# Reading the interface between an antibody Fv and ribosomal protein bL21

The target is bL21, a protein of the bacterial large ribosomal subunit: MYAVVKTGGKEYKISKGDLVRVEKLEGKVGDQVTLSDVLMVSDEGQVQVGTPFLANTMITGEIVQEIKGKKVLTYKMKRRKNYRRFKGHRQTYTYLKVNDIQTGTME

The starting binder is an antibody Fv: VH: QVQLQQWGAGLLKPSETLSLTCAVYGGSLKDVLLSWIRQPPGKGLEWIGEINLYGNTNYNPSLKSRVTMSVDTSKNQFSLKVSSVTAADTAVYFCARHSEVIMQDIVWGKGTTVTVSS VL: QSVLTQPPSASGTPGQRVSISCSGSSSMDGNYYVWWYQQLPGTAPKLLIFLNNFRPSGVPDRFSGSKSGTSASLAISGLRSEDEADYYCAAYVDSINADVFGTGTKVTVL

In silico complex, binder last:
Amino acid sequence: MYAVVKTGGKEYKISKGDLVRVEKLEGKVGDQVTLSDVLMVSDEGQVQVGTPFLANTMITGEIVQEIKGKKVLTYKMKRRKNYRRFKGHRQTYTYLKVNDIQTGTME
Amino acid sequence: QVQLQQWGAGLLKPSETLSLTCAVYGGSLKDVLLSWIRQPPGKGLEWIGEINLYGNTNYNPSLKSRVTMSVDTSKNQFSLKVSSVTAADTAVYFCARHSEVIMQDIVWGKGTTVTVSS
Amino acid sequence: QSVLTQPPSASGTPGQRVSISCSGSSSMDGNYYVWWYQQLPGTAPKLLIFLNNFRPSGVPDRFSGSKSGTSASLAISGLRSEDEADYYCAAYVDSINADVFGTGTKVTVL
């Protein structure tokens, strides 16, 4: 079973037990979080796709760490010409342990 | 499953340019770091550098002046060039693909032996 | 220079516990995270431990990792003959903006 979830403007294919690096979330190490912007779930060959989000589906997880990413010496956003990162700048990320993918029944 | 296939010239003379290519099968270049690692005979692993699909690079400082990496997104490939080679560049060269998102998701190529003659 | 130092070798008999240290040089601060790789002869490295102490699916639970400051360790409990391999730690070192591999440890099963 896996789900595709949207958070921080990015989409992530995740399964229970994954340690996932996401854009910084509000919260502290140890906090439980819920991600509700679930685009799809695949379970034993059965696929549910949201329009755009599944209304009764959520991801629960725990913030394990907040870690700075690697320094970016130069970069360019593909579709945007904004120079978002300065030379030598590091983005901070949240490391999320996926505890569960909770699906609702439609009945 | 993601697989990596790598190739390039295996025998070089001093002062030539080493050129290797790695192709990614069964996976995208989105949200990954694409890297090269080498291992001289009987010695340990040495990280050479990494590149993402946008062409952003980080290189080993000891090699930075001689190393260039590139990515070809249309072919799902990335490449390594090492200029001005010497016998010290003789090694097995590995490519690798590491997800920036699923931290345990890393795949290695099988390695390419490069020998620099004297 | 940023260096991760490992003992060149370690050994044990089947069933014993073997520990491999990975020590950061004095120029490194303790804010890096350690990855551990196993390399069987003639093969590419395989991930054993990531982010100091997490184990990927499919890696036996007899492999464990820990880190405190600049001192990290890989432990192999219940040593088996198939554990005879080279082991490398690795880390991203932010002061040089680069990844560094440890010096490597050859584990021998007696």

Binder residues are labelled heavy or light, and numbering runs sequentially along each chain rather than by an antibody scheme. Every structure and outcome here is a computed prediction, with nothing measured at the bench.

The site combines a β-strand surface with basic loops. Heavy CDR-H3 makes backbone hydrogen bonds to target Leu19 and Arg21, while the light chain covers target Leu19, Val64, Gln65, Ile67 and Tyr95. In the loops, target Lys70 is met by residues from both chains, and CDR-L3 reaches target Lys71 and Arg90. Each round edits the parent, meaning the best design so far.

## Round 1: heavy Asn58 to Gly

The heavy Asn58 to Gly variant is compared with the parent, and its predicted binding is judged equivalent. This CDR-H2 asparagine only grazes target Lys71 and Leu73, and glycine keeps no lasting contact. There seems to be little to lose by removing the side chain. The parent stays.

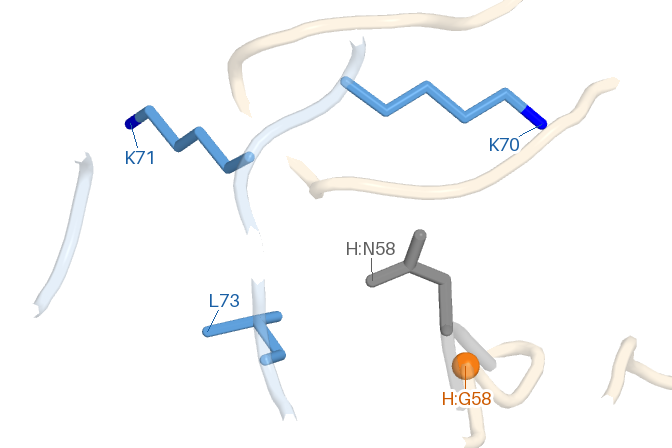
Heavy Asn58 to Gly, with the old side chain in gray, the new residue in orange and target Lys70, Lys71 and Leu73 in blue. Only one of the repeated predictions is pictured each time, with dashes for its possible hydrogen bonds; only those that persist from model to model count as bonds in the text.

## Round 2: light Asp99 to Gln

Light Asp99 to Gln is probably indistinguishable from the parent in predicted binding. The CDR-L3 aspartate forms a salt bridge with target Lys70, and neutral glutamine offers nothing in its place. Heavy Glu50 also pairs with that lysine, which may explain why the loss is tolerated. The edit is not kept.

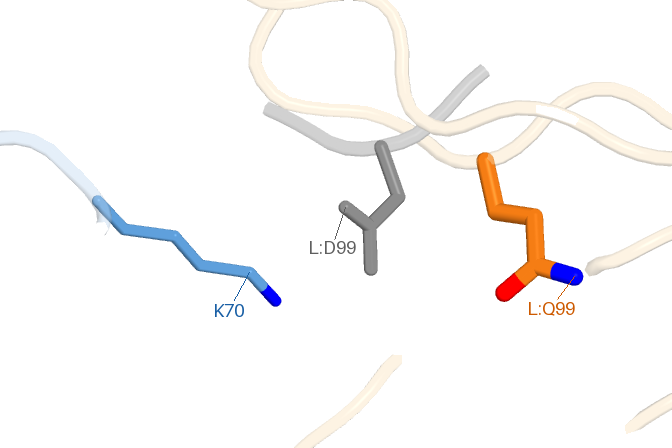
Light Asp99 to Gln, shown with target Lys70.

## Round 3: light Tyr33 to Trp

For light Tyr33 to Trp, the computed effect on binding is favorable. The CDR-L1 tyrosine lies against target Gln65 and Ile67 and hydrogen bonds to the glutamine. Tryptophan keeps both packing partners but drops the hydrogen bond, and the salt bridge from heavy Glu100 to target Arg21 also goes.

These losses do not explain a gain, though the broader indole ring may cover this stretch of strand more fully. The variant becomes the parent.

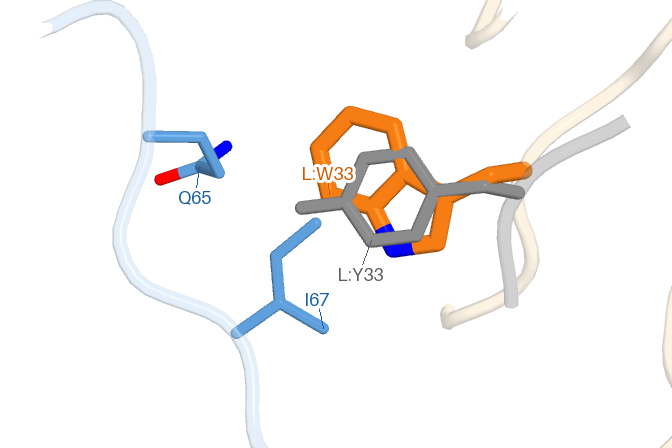
Light Tyr33 to Trp, shown with target Gln65 and Ile67.

## Round 4: heavy Asn56 to His

Against the parent, heavy Asn56 to His ties on predicted affinity. The CDR-H2 asparagine just brushes target Thr74 and Lys76, whereas histidine rests on target Leu73 and hydrogen bonds to its backbone. Light Tyr92 gains a hydrogen bond to the backbone of target Lys71, while heavy Gln104 stops packing against target Asp18. The new contacts bring no net benefit, so the parent is unchanged.

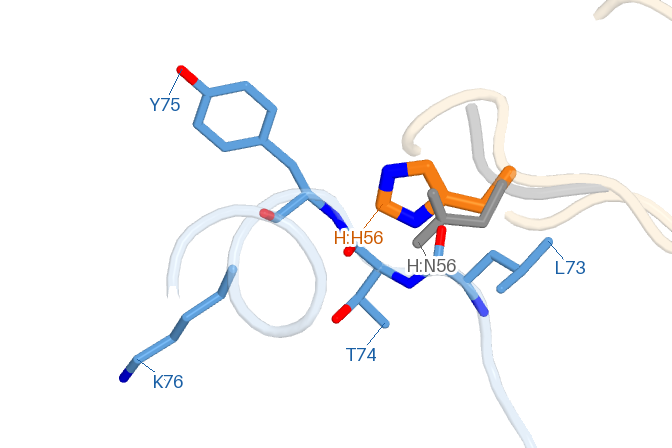
Heavy Asn56 to His, shown with target Leu73, Thr74, Tyr75 and Lys76.

## Round 5: heavy Asn56 to Val

Heavy Asn56 to Val is expected to leave the Fv just as able to bind. The branched, nonpolar valine gives up the asparagine's glancing contacts with target Thr74 and Lys76 and finds no stable partner. That suggests the amide contributes little here. The parent stands.

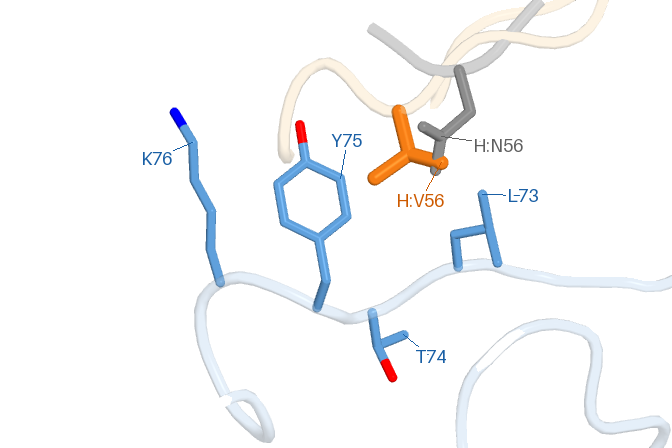
Heavy Asn56 to Val, shown with target Leu73, Thr74, Tyr75 and Lys76.

## Round 6: heavy Glu100 to Leu

The heavy Glu100 to Leu variant is compared with the parent, and its predicted binding is judged far worse. In the parent, this CDR-H3 glutamate has a backbone hydrogen bond with target Arg21. With leucine, the Fv cannot be placed reliably, so there are no new contacts to read.

A broken salt bridge is not the obvious cause, since the parent already lacks it. Glutamate may still suit the positive charge nearby, or help the loop hold its shape. Heavy Glu100 is retained.

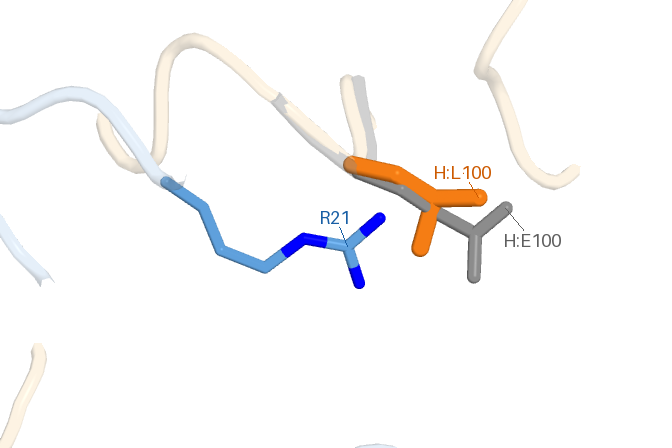
Heavy Glu100 to Leu, shown with target Arg21.

## Round 7: heavy Met103 to Leu

Heavy Met103 to Leu is modelled as probably binding more loosely than the parent. At this CDR-H3 position, both residues lie against target Leu19 and Tyr95 and pair backbone to backbone with that leucine.

The differences appear elsewhere. Heavy Ile102 and Gln104 lose their packing with target Asp18, and heavy Gln104 loses a hydrogen bond to the backbone of target Leu19. Heavy Glu50 gains packing with target Lys70 and heavy Glu100 regains its salt bridge, but these apparently do not compensate. Branched leucine may fit less easily than flexible methionine and so disturb its neighbors. The edit is dropped.

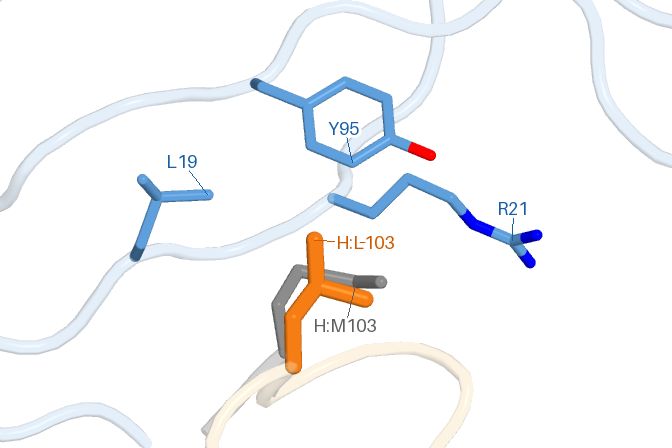
Heavy Met103 to Leu, shown with target Leu19, Arg21 and Tyr95.

## Round 8: heavy Tyr54 to His

For heavy Tyr54 to His, the computed effect on binding is neutral. The CDR-H2 tyrosine leans on target Lys78, and the smaller histidine makes no persistent contact. A ring resting on a flexible lysine at the edge of the site is probably worth little. The parent carries on.

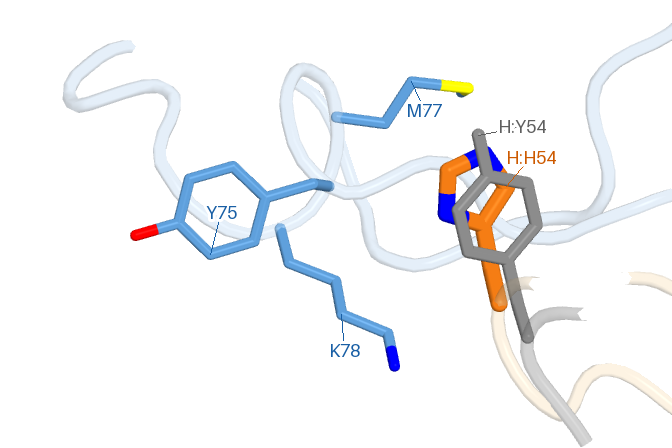
Heavy Tyr54 to His, shown with target Tyr75, Met77 and Lys78.

## Round 9: heavy Leu33 to Gln

Against the parent, heavy Leu33 to Gln ties on predicted affinity. The CDR-H1 leucine sits against target Lys70, a contact that polar glutamine does not maintain. As in round 2, this lysine loses a partner without evident cost, perhaps because others surround it. Leucine stays.

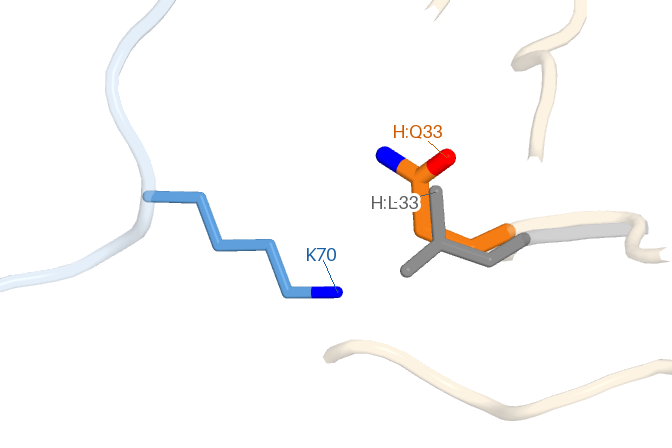
Heavy Leu33 to Gln, shown with target Lys70.

## Round 10: heavy Tyr54 to Phe

Heavy Tyr54 to Phe is expected to leave binding much as it is. Without the hydroxyl, the ring leaves target Lys78 and only skims target Lys76. Heavy Glu100 recovers its salt bridge with target Arg21, while heavy Gln104 loses its packing with target Asp18. Together with the histidine result, this suggests the tyrosine's contact is dispensable. The edit is not carried forward.

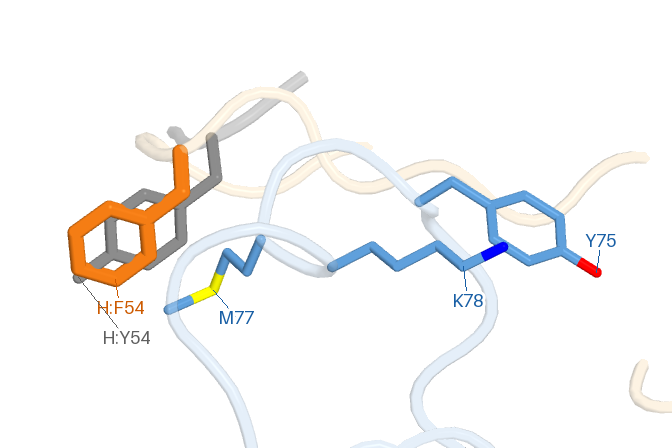
Heavy Tyr54 to Phe, shown with target Tyr75, Met77 and Lys78.

## Round 11: light Phe54 to Val

The light Phe54 to Val variant is compared with the parent, and its predicted binding is judged far worse. The CDR-L2 phenylalanine covers a hydrophobic patch formed by target Leu19 and Val64. The valine variant yields no trustworthy arrangement of the complex, so the cause is uncertain. A short side chain that branches next to the backbone may simply fail to reach the patch. The parent is kept.

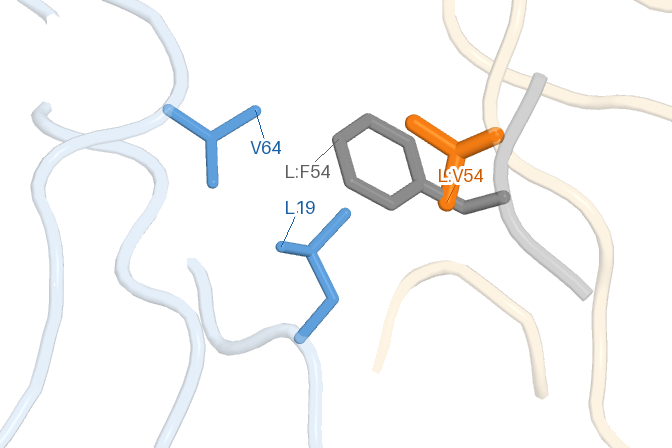
Light Phe54 to Val, shown with target Leu19 and Val64.

## Round 12: heavy Asn56 to Asp

Heavy Asn56 to Asp is probably indistinguishable from the parent in modelled affinity. The asparagine makes only faint contact with target Thr74 and Lys76. A carboxylate could in principle pair with that lysine, but aspartate forms no stable interaction. Opposite charges near each other do not guarantee a salt bridge, and the edit is set aside.

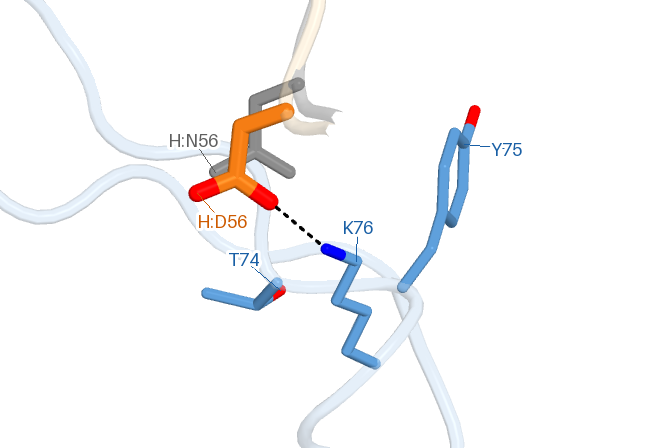
Heavy Asn56 to Asp, shown with target Thr74, Tyr75 and Lys76.

## Round 13: heavy Asn56 to Thr

For heavy Asn56 to Thr, the predicted effect on binding is neutral. Threonine loses the marginal contacts with target Thr74 and Lys76 and makes no others. Histidine, valine, aspartate and threonine all tie with asparagine, so the position appears largely indifferent to side-chain chemistry. The parent is unchanged.

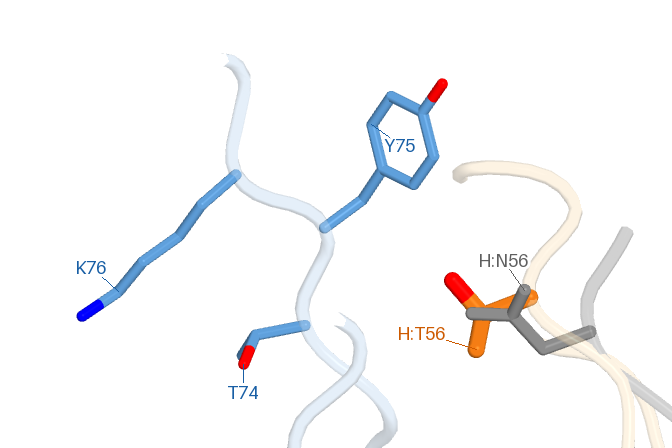
Heavy Asn56 to Thr, shown with target Thr74, Tyr75 and Lys76.

## Round 14: light Phe54 to Leu

Against the parent, light Phe54 to Leu wins on predicted affinity. Leucine keeps the contact with target Val64 but trades target Leu19 for Tyr95, and the Fv shifts on the site. Light Trp33 and the backbone of light Leu51 gain hydrogen bonds to target Gln65, and heavy Glu50 settles against target Lys70. In exchange, heavy Met103 loses its packing and backbone pairing with target Leu19, and heavy Gln104 no longer rests on target Asp18.

Leucine reaches one carbon farther than valine and is less bulky than phenylalanine. It may therefore hold the hydrophobic patch while letting the light chain seat more favorably. This variant becomes the parent.

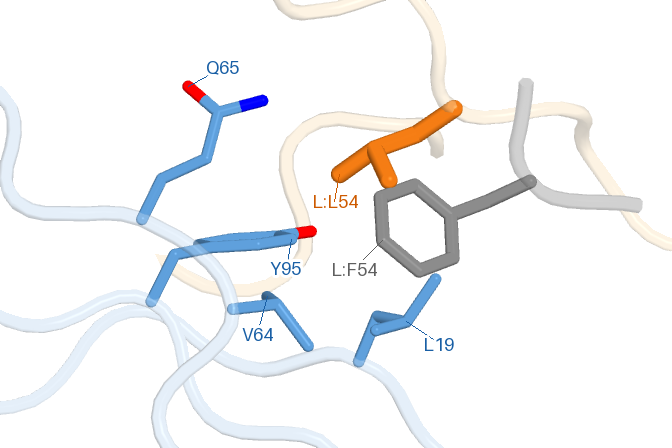
Light Phe54 to Leu, shown with target Leu19, Val64, Gln65 and Tyr95.

## Round 15: heavy Val101 to Gln

Heavy Val101 to Gln is expected to leave the Fv better able to bind. At this CDR-H3 position, both residues lie against target Tyr12 and share a main-chain hydrogen bond with target Arg21. The visible gain is along the loop, where heavy Gln104 forms a hydrogen bond to the backbone of target Leu19. Glutamine's methylene groups may preserve the packing while the loss of β-branching lets the loop adjust. The edit is kept.

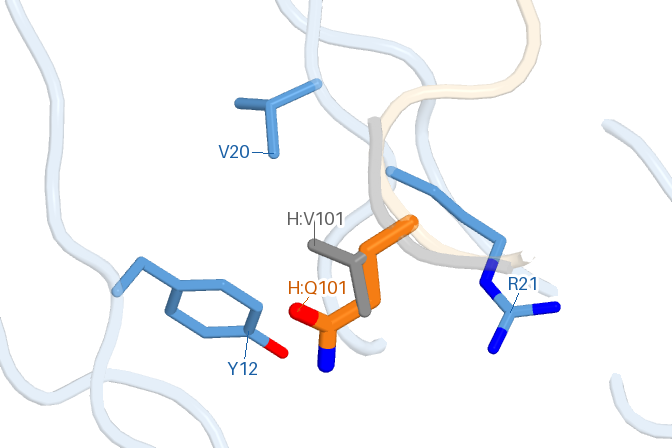
Heavy Val101 to Gln, shown with target Tyr12, Val20 and Arg21.

## The resulting design

The best design carries light Tyr33 to Trp, light Phe54 to Leu and heavy Val101 to Gln. It is predicted to bind far better than the start, and its interface is modelled with confidence.

Its sequence is: VH: QVQLQQWGAGLLKPSETLSLTCAVYGGSLKDVLLSWIRQPPGKGLEWIGEINLYGNTNYNPSLKSRVTMSVDTSKNQFSLKVSSVTAADTAVYFCARHSEQIMQDIVWGKGTTVTVSS VL: QSVLTQPPSASGTPGQRVSISCSGSSSMDGNYWVWWYQQLPGTAPKLLIFLNNLRPSGVPDRFSGSKSGTSASLAISGLRSEDEADYYCAAYVDSINADVFGTGTKVTVL

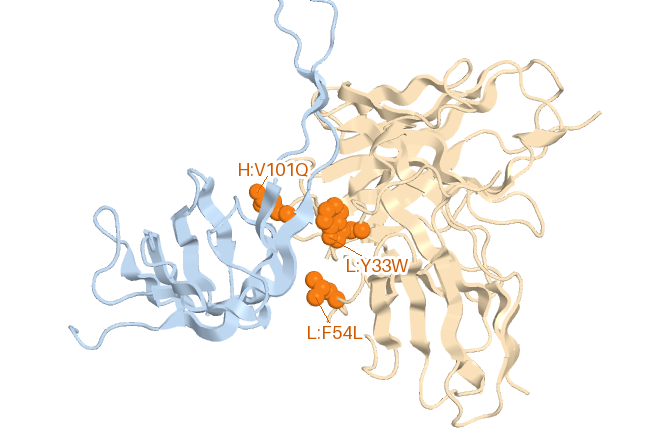
The whole final complex, with the target in pale blue, the binder in pale orange and the side chains that differ from the start as orange spheres.

## What bL21 wants from a binder

On the strands, the predictions favor well-fitted hydrophobic side chains. Tryptophan at light 33 lies against target Ile67 and Lys68 and hydrogen bonds to target Gln65. Leucine at light 54 meets target Val64 and Tyr95, with light Phe50 and Leu51 also gathered around that tyrosine.

In CDR-H3, they favor glutamate at heavy 100 and glutamine at heavy 101, both making backbone hydrogen bonds with target Arg21. Flexible methionine at heavy 103 ends up against target Arg21, Ile67 and Tyr95, although its advantage over leucine is seen only before the pose shifts.

The basic loops meet acidic partners: heavy Glu50 and light Asp99 at target Lys70, and light Asp94 at target Lys71. Not every contact here seems essential, since light Asp99 or heavy Leu33 can each become glutamine without predicted cost. Heavy 54, 56 and 58 tolerate every edit tried but reward none.

The predictions argue against leucine at heavy 103, and most strongly against leucine at heavy 100 or valine at light 54.